# Varying an antibody Fv against a Bacteroidota SRPBCC domain-containing protein

Target, an SRPBCC domain-containing protein: MEKFKITVKLNCKAKDVFTGWLNSKTHSAFTGGAEAVTSVNEGGSFSAYDGYITGTNVEIFPHKRIIQKWRTTEFDESDKDSVLELLFTQKEDYTLMALSHTNIPDGQGEKYKKGWKDHYFTFMKKYFEKETV

Starting Fv (heavy chain H: and light chain L:, each numbered sequentially): VH: EVQLVQSGAEVKKPGASVKVSCKASGYTFTAHYMHWVRQAPGQGLEWIGYINPDTGKTTYRRKFQGRVTMTADTSTSTVYMELSSLRSEDTAVYYCARQAGSWFRVTALSYWGQGTLVTVSS VL: DVQVTQSPSSLSASVGDRVTITCRSSQSLRRNRSKNDLSWYLHKPGKAPQLLIYEAKIRASGVPDRFSGSGSGTDFTLTISSLQPEDFATYYCQQYKELPWTFGQGTKVEIK

Here is the predicted structure of the unmutated complex.
Amino acid sequence: MEKFKITVKLNCKAKDVFTGWLNSKTHSAFTGGAEAVTSVNEGGSFSAYDGYITGTNVEIFPHKRIIQKWRTTEFDESDKDSVLELLFTQKEDYTLMALSHTNIPDGQGEKYKKGWKDHYFTFMKKYFEKETV
Amino acid sequence: EVQLVQSGAEVKKPGASVKVSCKASGYTFTAHYMHWVRQAPGQGLEWIGYINPDTGKTTYRRKFQGRVTMTADTSTSTVYMELSSLRSEDTAVYYCARQAGSWFRVTALSYWGQGTLVTVSS
Amino acid sequence: DVQVTQSPSSLSASVGDRVTITCRSSQSLRRNRSKNDLSWYLHKPGKAPQLLIYEAKIRASGVPDRFSGSGSGTDFTLTISSLQPEDFATYYCQQYKELPWTFGQGTKVEIK
Repeated sequence: MEKFKITVKLNCKAKDVFTGWLNSKTHSAFTGGAEAVTSVNEGGSFSAYDGYITGTNVEIFPHKRIIQKWRTTEFDESDKDSVLELLFTQKEDYTLMALSHTNIPDGQGEKYKKGWKDHYFTFMKKYFEKETV
Repeated sequence: EVQLVQSGAEVKKPGASVKVSCKASGYTFTAHYMHWVRQAPGQGLEWIGYINPDTGKTTYRRKFQGRVTMTADTSTSTVYMELSSLRSEDTAVYYCARQAGSWFRVTALSYWGQGTLVTVSS
Repeated sequence: DVQVTQSPSSLSASVGDRVTITCRSSQSLRRNRSKNDLSWYLHKPGKAPQLLIYEAKIRASGVPDRFSGSGSGTDFTLTISSLQPEDFATYYCQQYKELPWTFGQGTKVEIK
């Protein structure tokens, strides 16, 4: 089992990135347009990145913290879901999002660490910048 | 919705070159590799290669190495495939196709363009 | 290069028939214990190919339940449980475990 923690600075309120993570249209934008189907409910299922990512919501603390079970199509059928924790810390002019990813199948951790940066953080930063279409 | 729209049919003489375009919409162009696949009359599907639109890096099937060039224009979200030194056996329908999302590897081809017929005749 | 070979090359069937197409790979397509890098496509003349099945057994979005995939390692099967008029097409398997990507020769399904 592997684990890591990474952070990103987002030019937004914590409420906005929290709400966006659980909103299907906004979550899709966070990945550059890959399809997402989300749920706002604890126990609810979700999929993201055109079905590459699937999981369930474990615990939701409004505007502050989200805990999800998380897997991809690269997981073996015998692998248990990994655990994703997002912590949103409001600062004066921005939000720090801390992403903790644990219980990752052996050999996959570095790829997901890079993948979060390349496929989520990059687009999330663009989404919250003041740029026109 | 993801759409891949290709340029129209071409008729070429042996020895000429052809450049086929594939305009992408409905997703972030630089986030996914674009593949080219062709089908000659009476034949099956043949993979040609792919391009990473973000970096411009390409991988070509060996038989096309030296004759094929793929490029990407991020300002227009368009991929081009140019095939030079055309022969009659290059007559085929050429498809662009985007791979499914994956953080690890190249995967199945989930979205396809409508195809471009290239006819090579003397 | 990894070769994939389909059987049969063509078949004739009636609406409602169960149709089975096989694909054999020259090398194992197994990525891990449960995942195989094989896809199936439907192709009609004048239309773009359509992804039906990926990872040997996972139905692509919007594909009807009558299509199913099975198999592992080197031997794979596409099954159409009850053939419909719109299923008249050529079917291709494709491996994506190793470059260059290769397709089977195709199986033409004709309606009697």

All structures and all gains or losses in binding are computed, and none has been checked by experiment.

## Design 1: H:A31V

H:Ala31 in CDR-H1 grazes target Tyr49. Valine brings a predicted gain and joins the parent sequence, on which the next design builds. It rests against target Phe123, probably burying more hydrophobic surface.

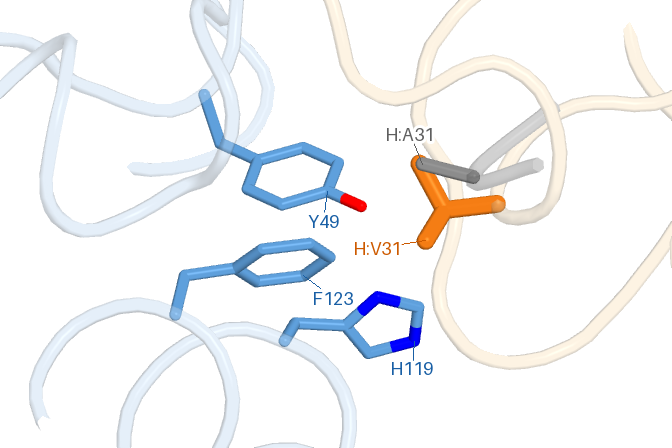
H:A31V near target Tyr49, His119 and Phe123, with the old side chain gray, the new one orange and target residues blue. These views use one predicted model apiece and draw its polar contacts as dashes; the text goes by what most predictions agree on, which may be fewer bonds.

## Design 2: H:R105I

H:Arg105 in CDR-H3 forms a salt bridge with target Glu74. Isoleucine underperforms in silico and is dropped. It makes no stable contact, and new packing of L:Lys35 against target Glu74 and Phe75 apparently cannot replace the charge pair.

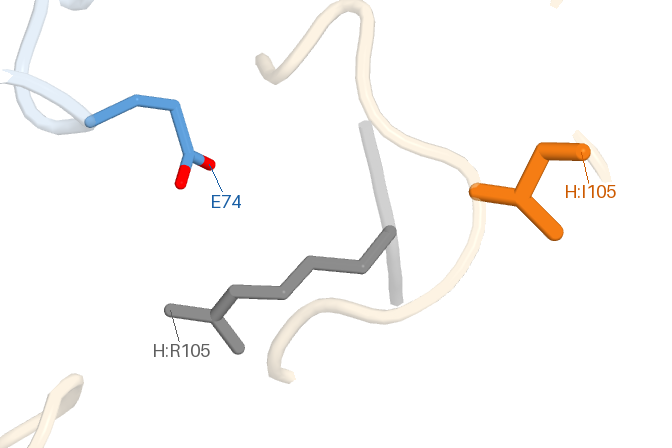
H:R105I beside target Glu74.

## Design 3: H:R98K

H:Arg98 in CDR-H3 pairs with the charge of target Asp50. Lysine gives a large predicted loss, so arginine stays. No reliable binding pose emerges. The charge is conserved, suggesting that arginine's reach or hydrogen-bonding geometry matters.

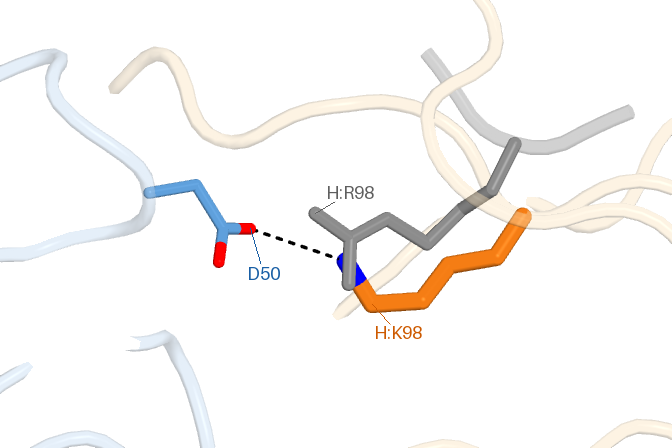
H:R98K beside target Asp50.

## Design 4: H:S102R

H:Ser102 in CDR-H3 lies against target Tyr52 and hydrogen-bonds to target Glu74. Arginine underperforms badly in silico and is discarded. Its placement is uncertain, but it may be too bulky to exploit the nearby acid.

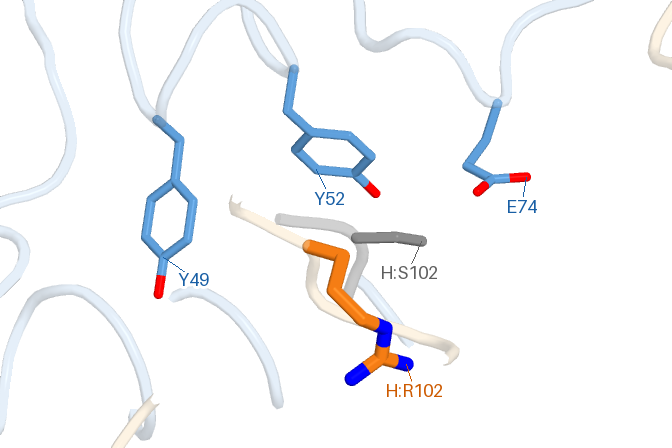
H:S102R with target Tyr49, Tyr52 and Glu74.

## Design 5: H:Y27T and L:K35F

H:Tyr27 in CDR-H1 brushes target Gly32, while L:Lys35 in CDR-L1 hydrogen-bonds to the backbone of target Phe75. The result is a predicted loss, and neither mutation is kept. Phenylalanine's side chain cannot donate that bond, but with two mutations and an unreliable pose, the cause remains open.

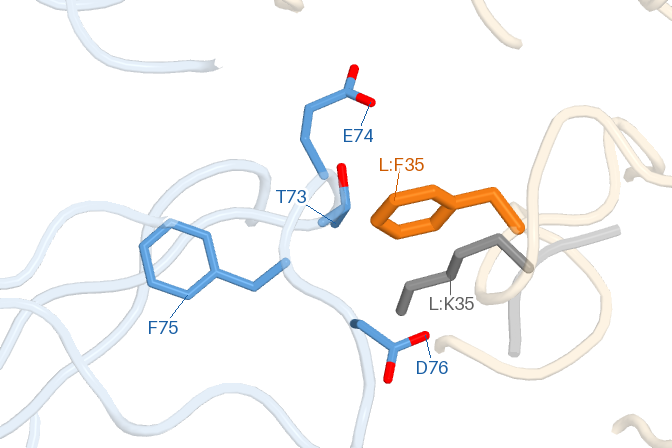
L:K35F with target Thr73, Glu74, Phe75 and Asp76.

## Design 6: H:S102Y

Tyrosine now replaces H:Ser102, the neighbor of target Tyr52 and Glu74. The predicted loss is large, and serine remains. Again the complex cannot be modelled with confidence. Two chemically different large residues fare alike, suggesting limited room.

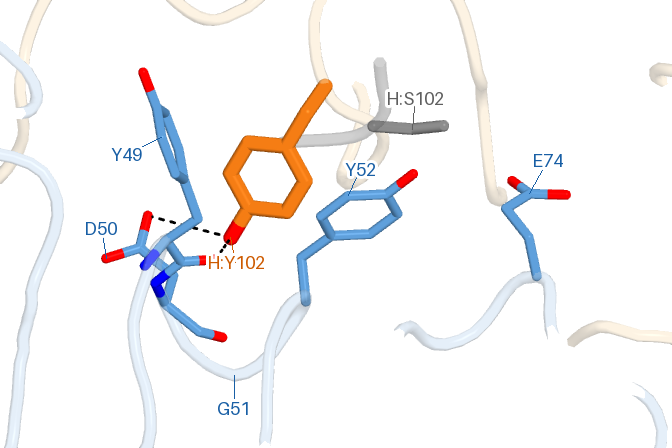
H:S102Y with target Tyr49, Asp50, Tyr52 and Glu74.

## Design 7: H:W103F

H:Trp103 in CDR-H3 nestles among target Tyr49, Tyr52, Ile53, Trp70, Tyr112, Gly115, Trp116, His119 and Tyr120, its backbone hydrogen-bonding to Tyr52. Phenylalanine underperforms in silico and is set aside. The pose is uncertain, but the smaller ring probably underfills this aromatic pocket.

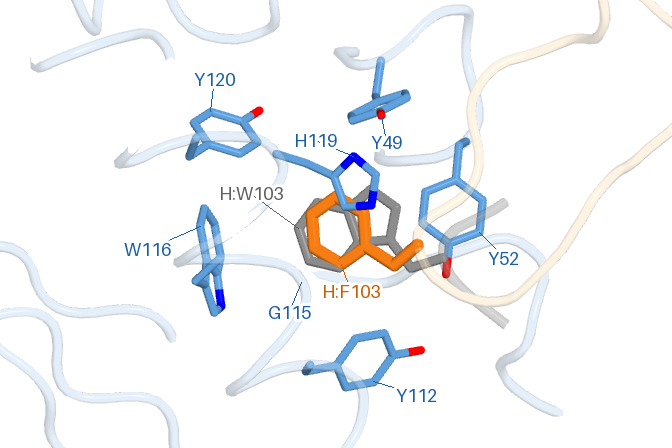
H:W103F among target Tyr49, Tyr52, Tyr112, Trp116, His119 and Tyr120.

## Design 8: H:G101P and H:S110L

In CDR-H3, H:Gly101 lightly touches target Tyr49 and Tyr52, and H:Ser110 has no consistent target contact. A large predicted gain carries both mutations into the parent sequence.

H:Pro101 presses against target Asp50, while H:Leu110 still lacks a partner. H:Thr28 gains packing with target Gly33, H:Val31 meets target Tyr49, and L:Asn32 bonds to the backbone of target Glu74, although H:Ser102 loses its contacts. Proline may stiffen the loop in a useful shape, but the credit cannot be divided.

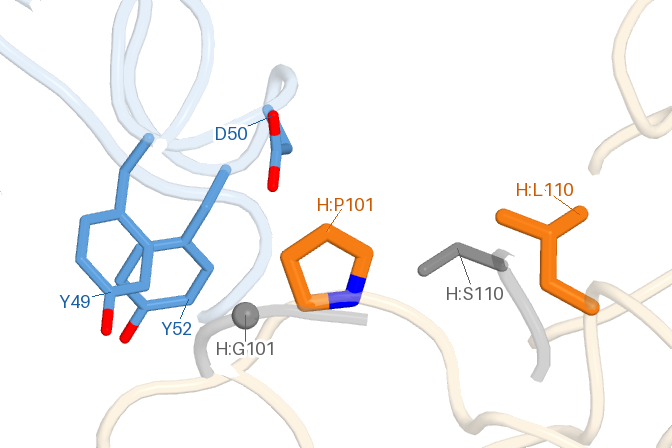
H:G101P and H:S110L with target Tyr49, Asp50 and Tyr52.

## Design 9: H:H32R and L:K35P

H:His32 in CDR-H1 hydrogen-bonds to target Asp50, and L:Lys35 skims target Thr73, Phe75 and Asp76. The pair underperforms severely in silico and is dropped. H:Arg32 bonds to target Tyr49 instead, L:Pro35 leans on target Glu74, and H:Thr28 leaves target Gly33. Either a displaced CDR-H1 or a constrained CDR-L1 could be responsible.

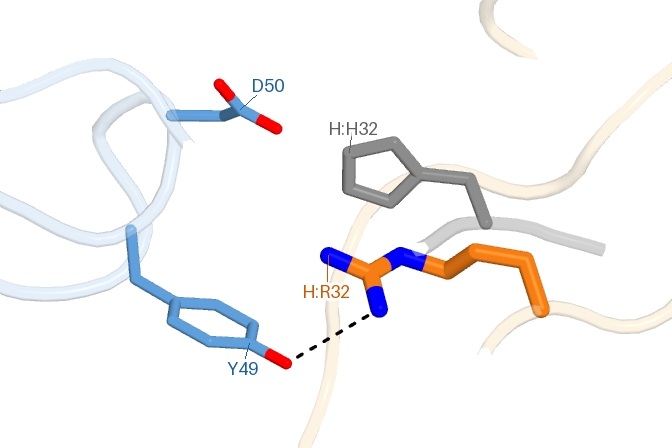
H:H32R with target Tyr49 and Asp50.

## Design 10: L:I58R

L:Ile58 in CDR-L2 makes no lasting target contact. Arginine outperforms it in silico and is retained. It only grazes target Thr73, but L:Lys35 gains hydrogen bonds to the target backbone at Thr73 and Phe75, while L:Asn32 loses its bond. Positive charge plausibly suits this acidic loop.

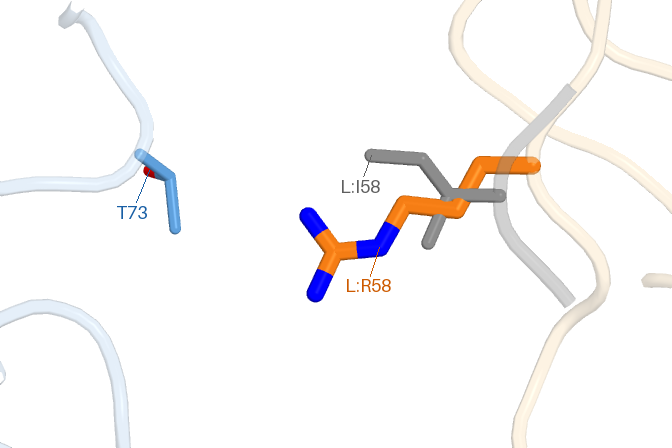
L:I58R beside target Thr73.

## Design 11: H:V31M and L:N32H

H:Val31 sits against target Ala34 and Tyr49, and L:Asn32 in CDR-L1 brushes target Glu74 and Asp76. A large predicted loss leaves the parent sequence unchanged. H:Met31 reaches target Asp118, His119 and Phe123, while L:His32 finds no stable partner. H:Thr28 and H:His32 lose their hydrogen bonds, so the longer side chain may pull CDR-H1 out of position.

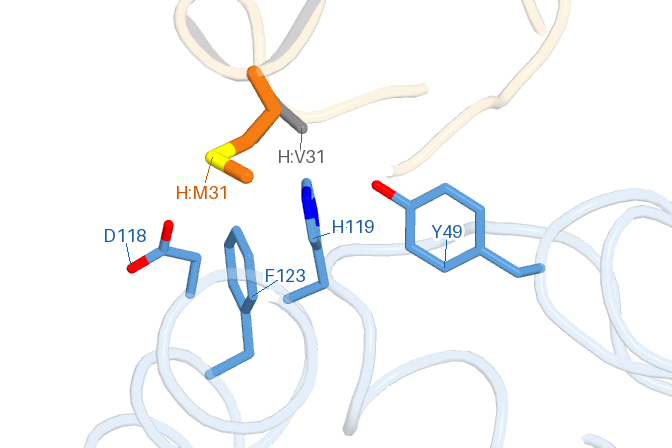
H:V31M with target Tyr49, Asp118, His119 and Phe123, the old binder overlaid on the new pose.

## Design 12: L:R31Y

L:Arg31 in CDR-L1 forms a salt bridge with target Glu74. Predicted binding is essentially unchanged, and the parent sequence keeps arginine. Tyrosine packs against and hydrogen-bonds to the same glutamate, perhaps offsetting the lost charge pair.

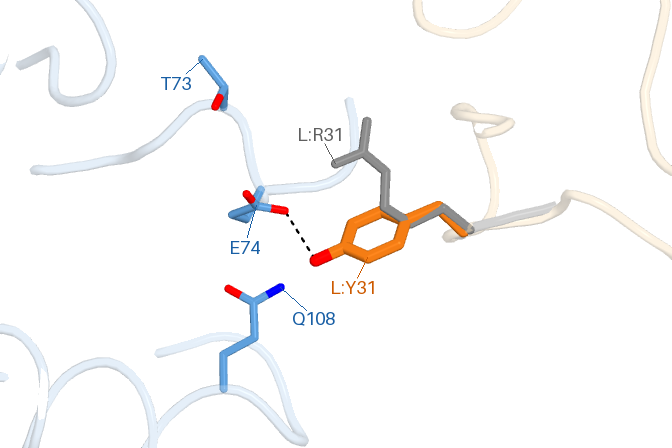
L:R31Y with target Thr73, Glu74 and Gln108.

## Design 13: H:P101Y

H:Pro101 rests on target Asp50. Tyrosine falls far behind in silico, so proline stays. The new ring contacts target Tyr49 and Tyr52 instead, and H:His32 loses its packing against target Asp50. A compact, constrained residue seems more valuable here than aromatic contact.

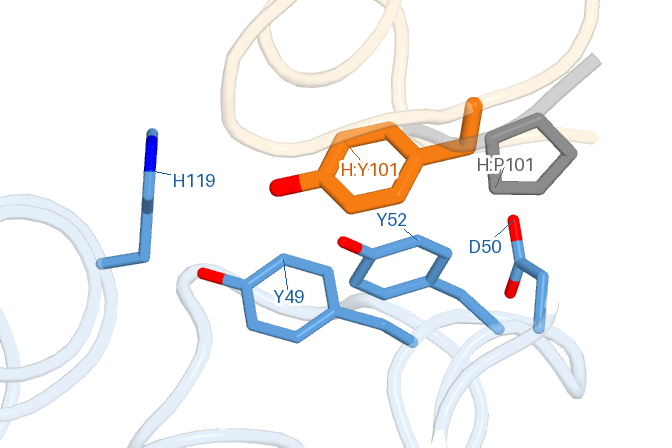
H:P101Y with target Tyr49, Asp50, Tyr52 and His119.

## Design 14: H:V31Y and L:N32H

H:Val31 contacts target Ala34 and Tyr49, while L:Asn32 just reaches target Glu74 and Asp76. This pair produces a large predicted loss and is discarded. H:Tyr31 engages target Asp118, His119 and Phe123, L:His32 has no steady partner, and H:Thr28 and H:His32 again lose their hydrogen bonds. Bulk in CDR-H1 is a plausible cause, but design 11 shares L:N32H, which could also explain both results.

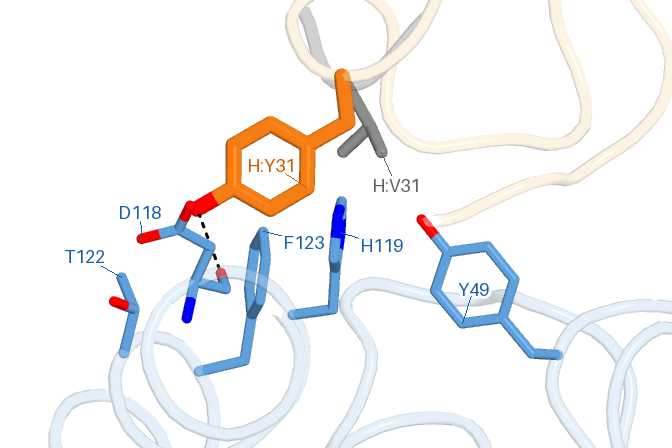
H:V31Y with target Tyr49, Asp118, His119 and Phe123, the old binder overlaid on the new pose.

## Design 15: H:H32F and L:N32R

H:His32 packs against and hydrogen-bonds to target Asp50, and L:Asn32 lies at the edge of target Glu74 and Asp76. The design underperforms in silico and is not kept. H:Phe32 moves to target Tyr49, and H:Thr28 loses its hold on target Gly33. These changes may outweigh a new salt bridge between L:Arg32 and target Asp76.

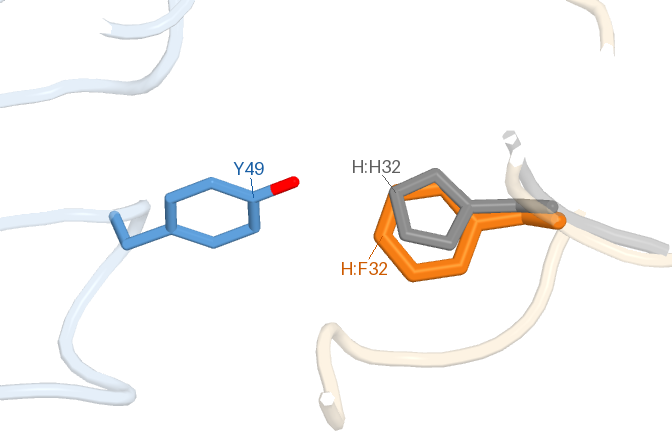
H:H32F beside target Tyr49, the old binder overlaid on the new pose.

## Design 16: H:F29L and L:R33G

H:Phe29 in CDR-H1 has no stable target contact, and L:Arg33 in CDR-L1 grazes target Asp76 and Ser78. Both mutations enter the parent sequence with a predicted gain. Neither new residue holds the target, though H:Pro101 adds packing with target Tyr52 and L:Arg58 bonds to the backbone of target Thr73. Contacts at the mutated sites do not explain the gain, which may come from loop shape.

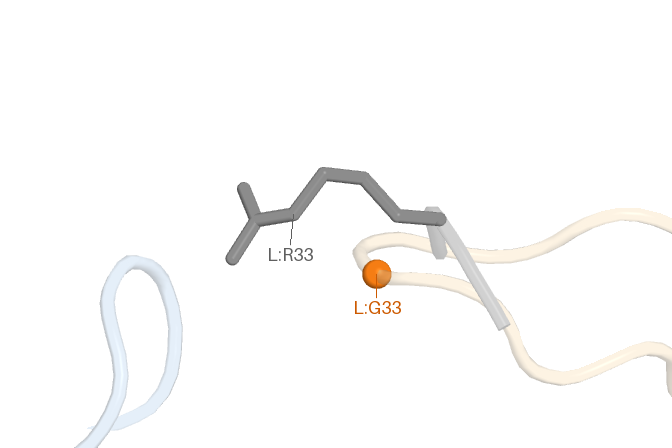
L:R33G, the old binder overlaid on the new pose, with no target residue near enough to draw.

## Design 17: H:F104E and L:S34Y

H:Phe104 in CDR-H3 lies against target Glu74, Gln108, Lys111 and Tyr112, and L:Ser34 in CDR-L1 hydrogen-bonds to target Asp76. The outcome is a predicted loss, and both mutations are dropped.

H:Glu104 pairs with target Lys111 but sits near target Glu74, which loses its salt bridges to H:Arg105 and L:Arg31. L:Tyr34 only brushes target Asp106 and Gln108. Charge repulsion and the missing serine bond may both contribute, despite a new salt bridge from L:Arg58 to target Asp76.

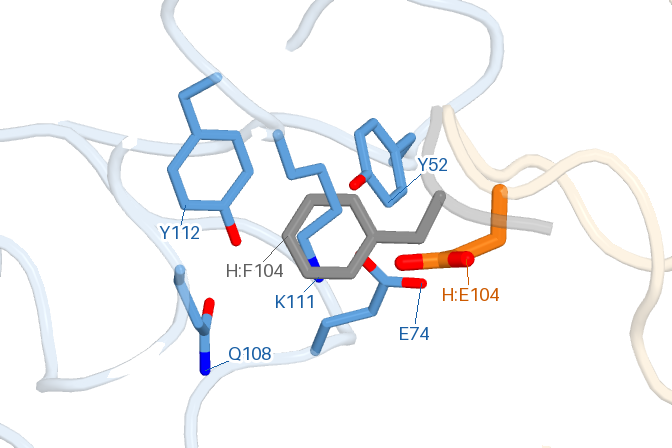
H:F104E with target Tyr52, Glu74, Gln108, Lys111 and Tyr112.

## The final sequence and what the predictions favor

Design 16 is the best of the series and far outperforms the start in silico. It carries H:F29L, H:A31V, H:G101P, H:S110L, L:R33G and L:I58R.

Final Fv: VH: EVQLVQSGAEVKKPGASVKVSCKASGYTLTVHYMHWVRQAPGQGLEWIGYINPDTGKTTYRRKFQGRVTMTADTSTSTVYMELSSLRSEDTAVYYCARQAPSWFRVTALLYWGQGTLVTVSS VL: DVQVTQSPSSLSASVGDRVTITCRSSQSLRRNGSKNDLSWYLHKPGKAPQLLIYEAKRRASGVPDRFSGSGSGTDFTLTISSLQPEDFATYYCQQYKELPWTFGQGTKVEIK

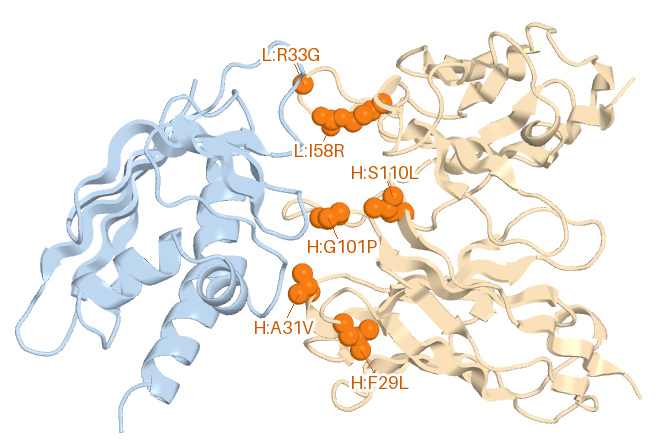
The final complex, with the target pale blue, the binder pale orange and side chains that differ from the start as orange spheres.

The predictions favor an interface centered on CDR-H3, with H:Trp103 filling the target's aromatic pocket and H:Phe104 alongside. They prefer compact, rigid H:Pro101, small H:Ser102, and H:Arg98 over lysine. In CDR-H1, they favor modestly hydrophobic H:Val31, with H:Thr28 and H:His32 hydrogen-bonding to target Gly33 and Asp50.

The acidic target loop around Glu74 and Asp76 appears to suit positive charges and hydrogen-bond donors: H:Arg105, L:Ser34, L:Lys35, L:Arg58, and either L:Arg31 or L:Tyr31.

The predictions argue against shrinking H:Trp103, enlarging H:Pro101 or H:Ser102, and trading H:Arg105 for a hydrophobic residue. Less firmly, because the mutations come in pairs, they also disfavor enlarging H:Val31, replacing H:His32 and placing an acid beside target Glu74.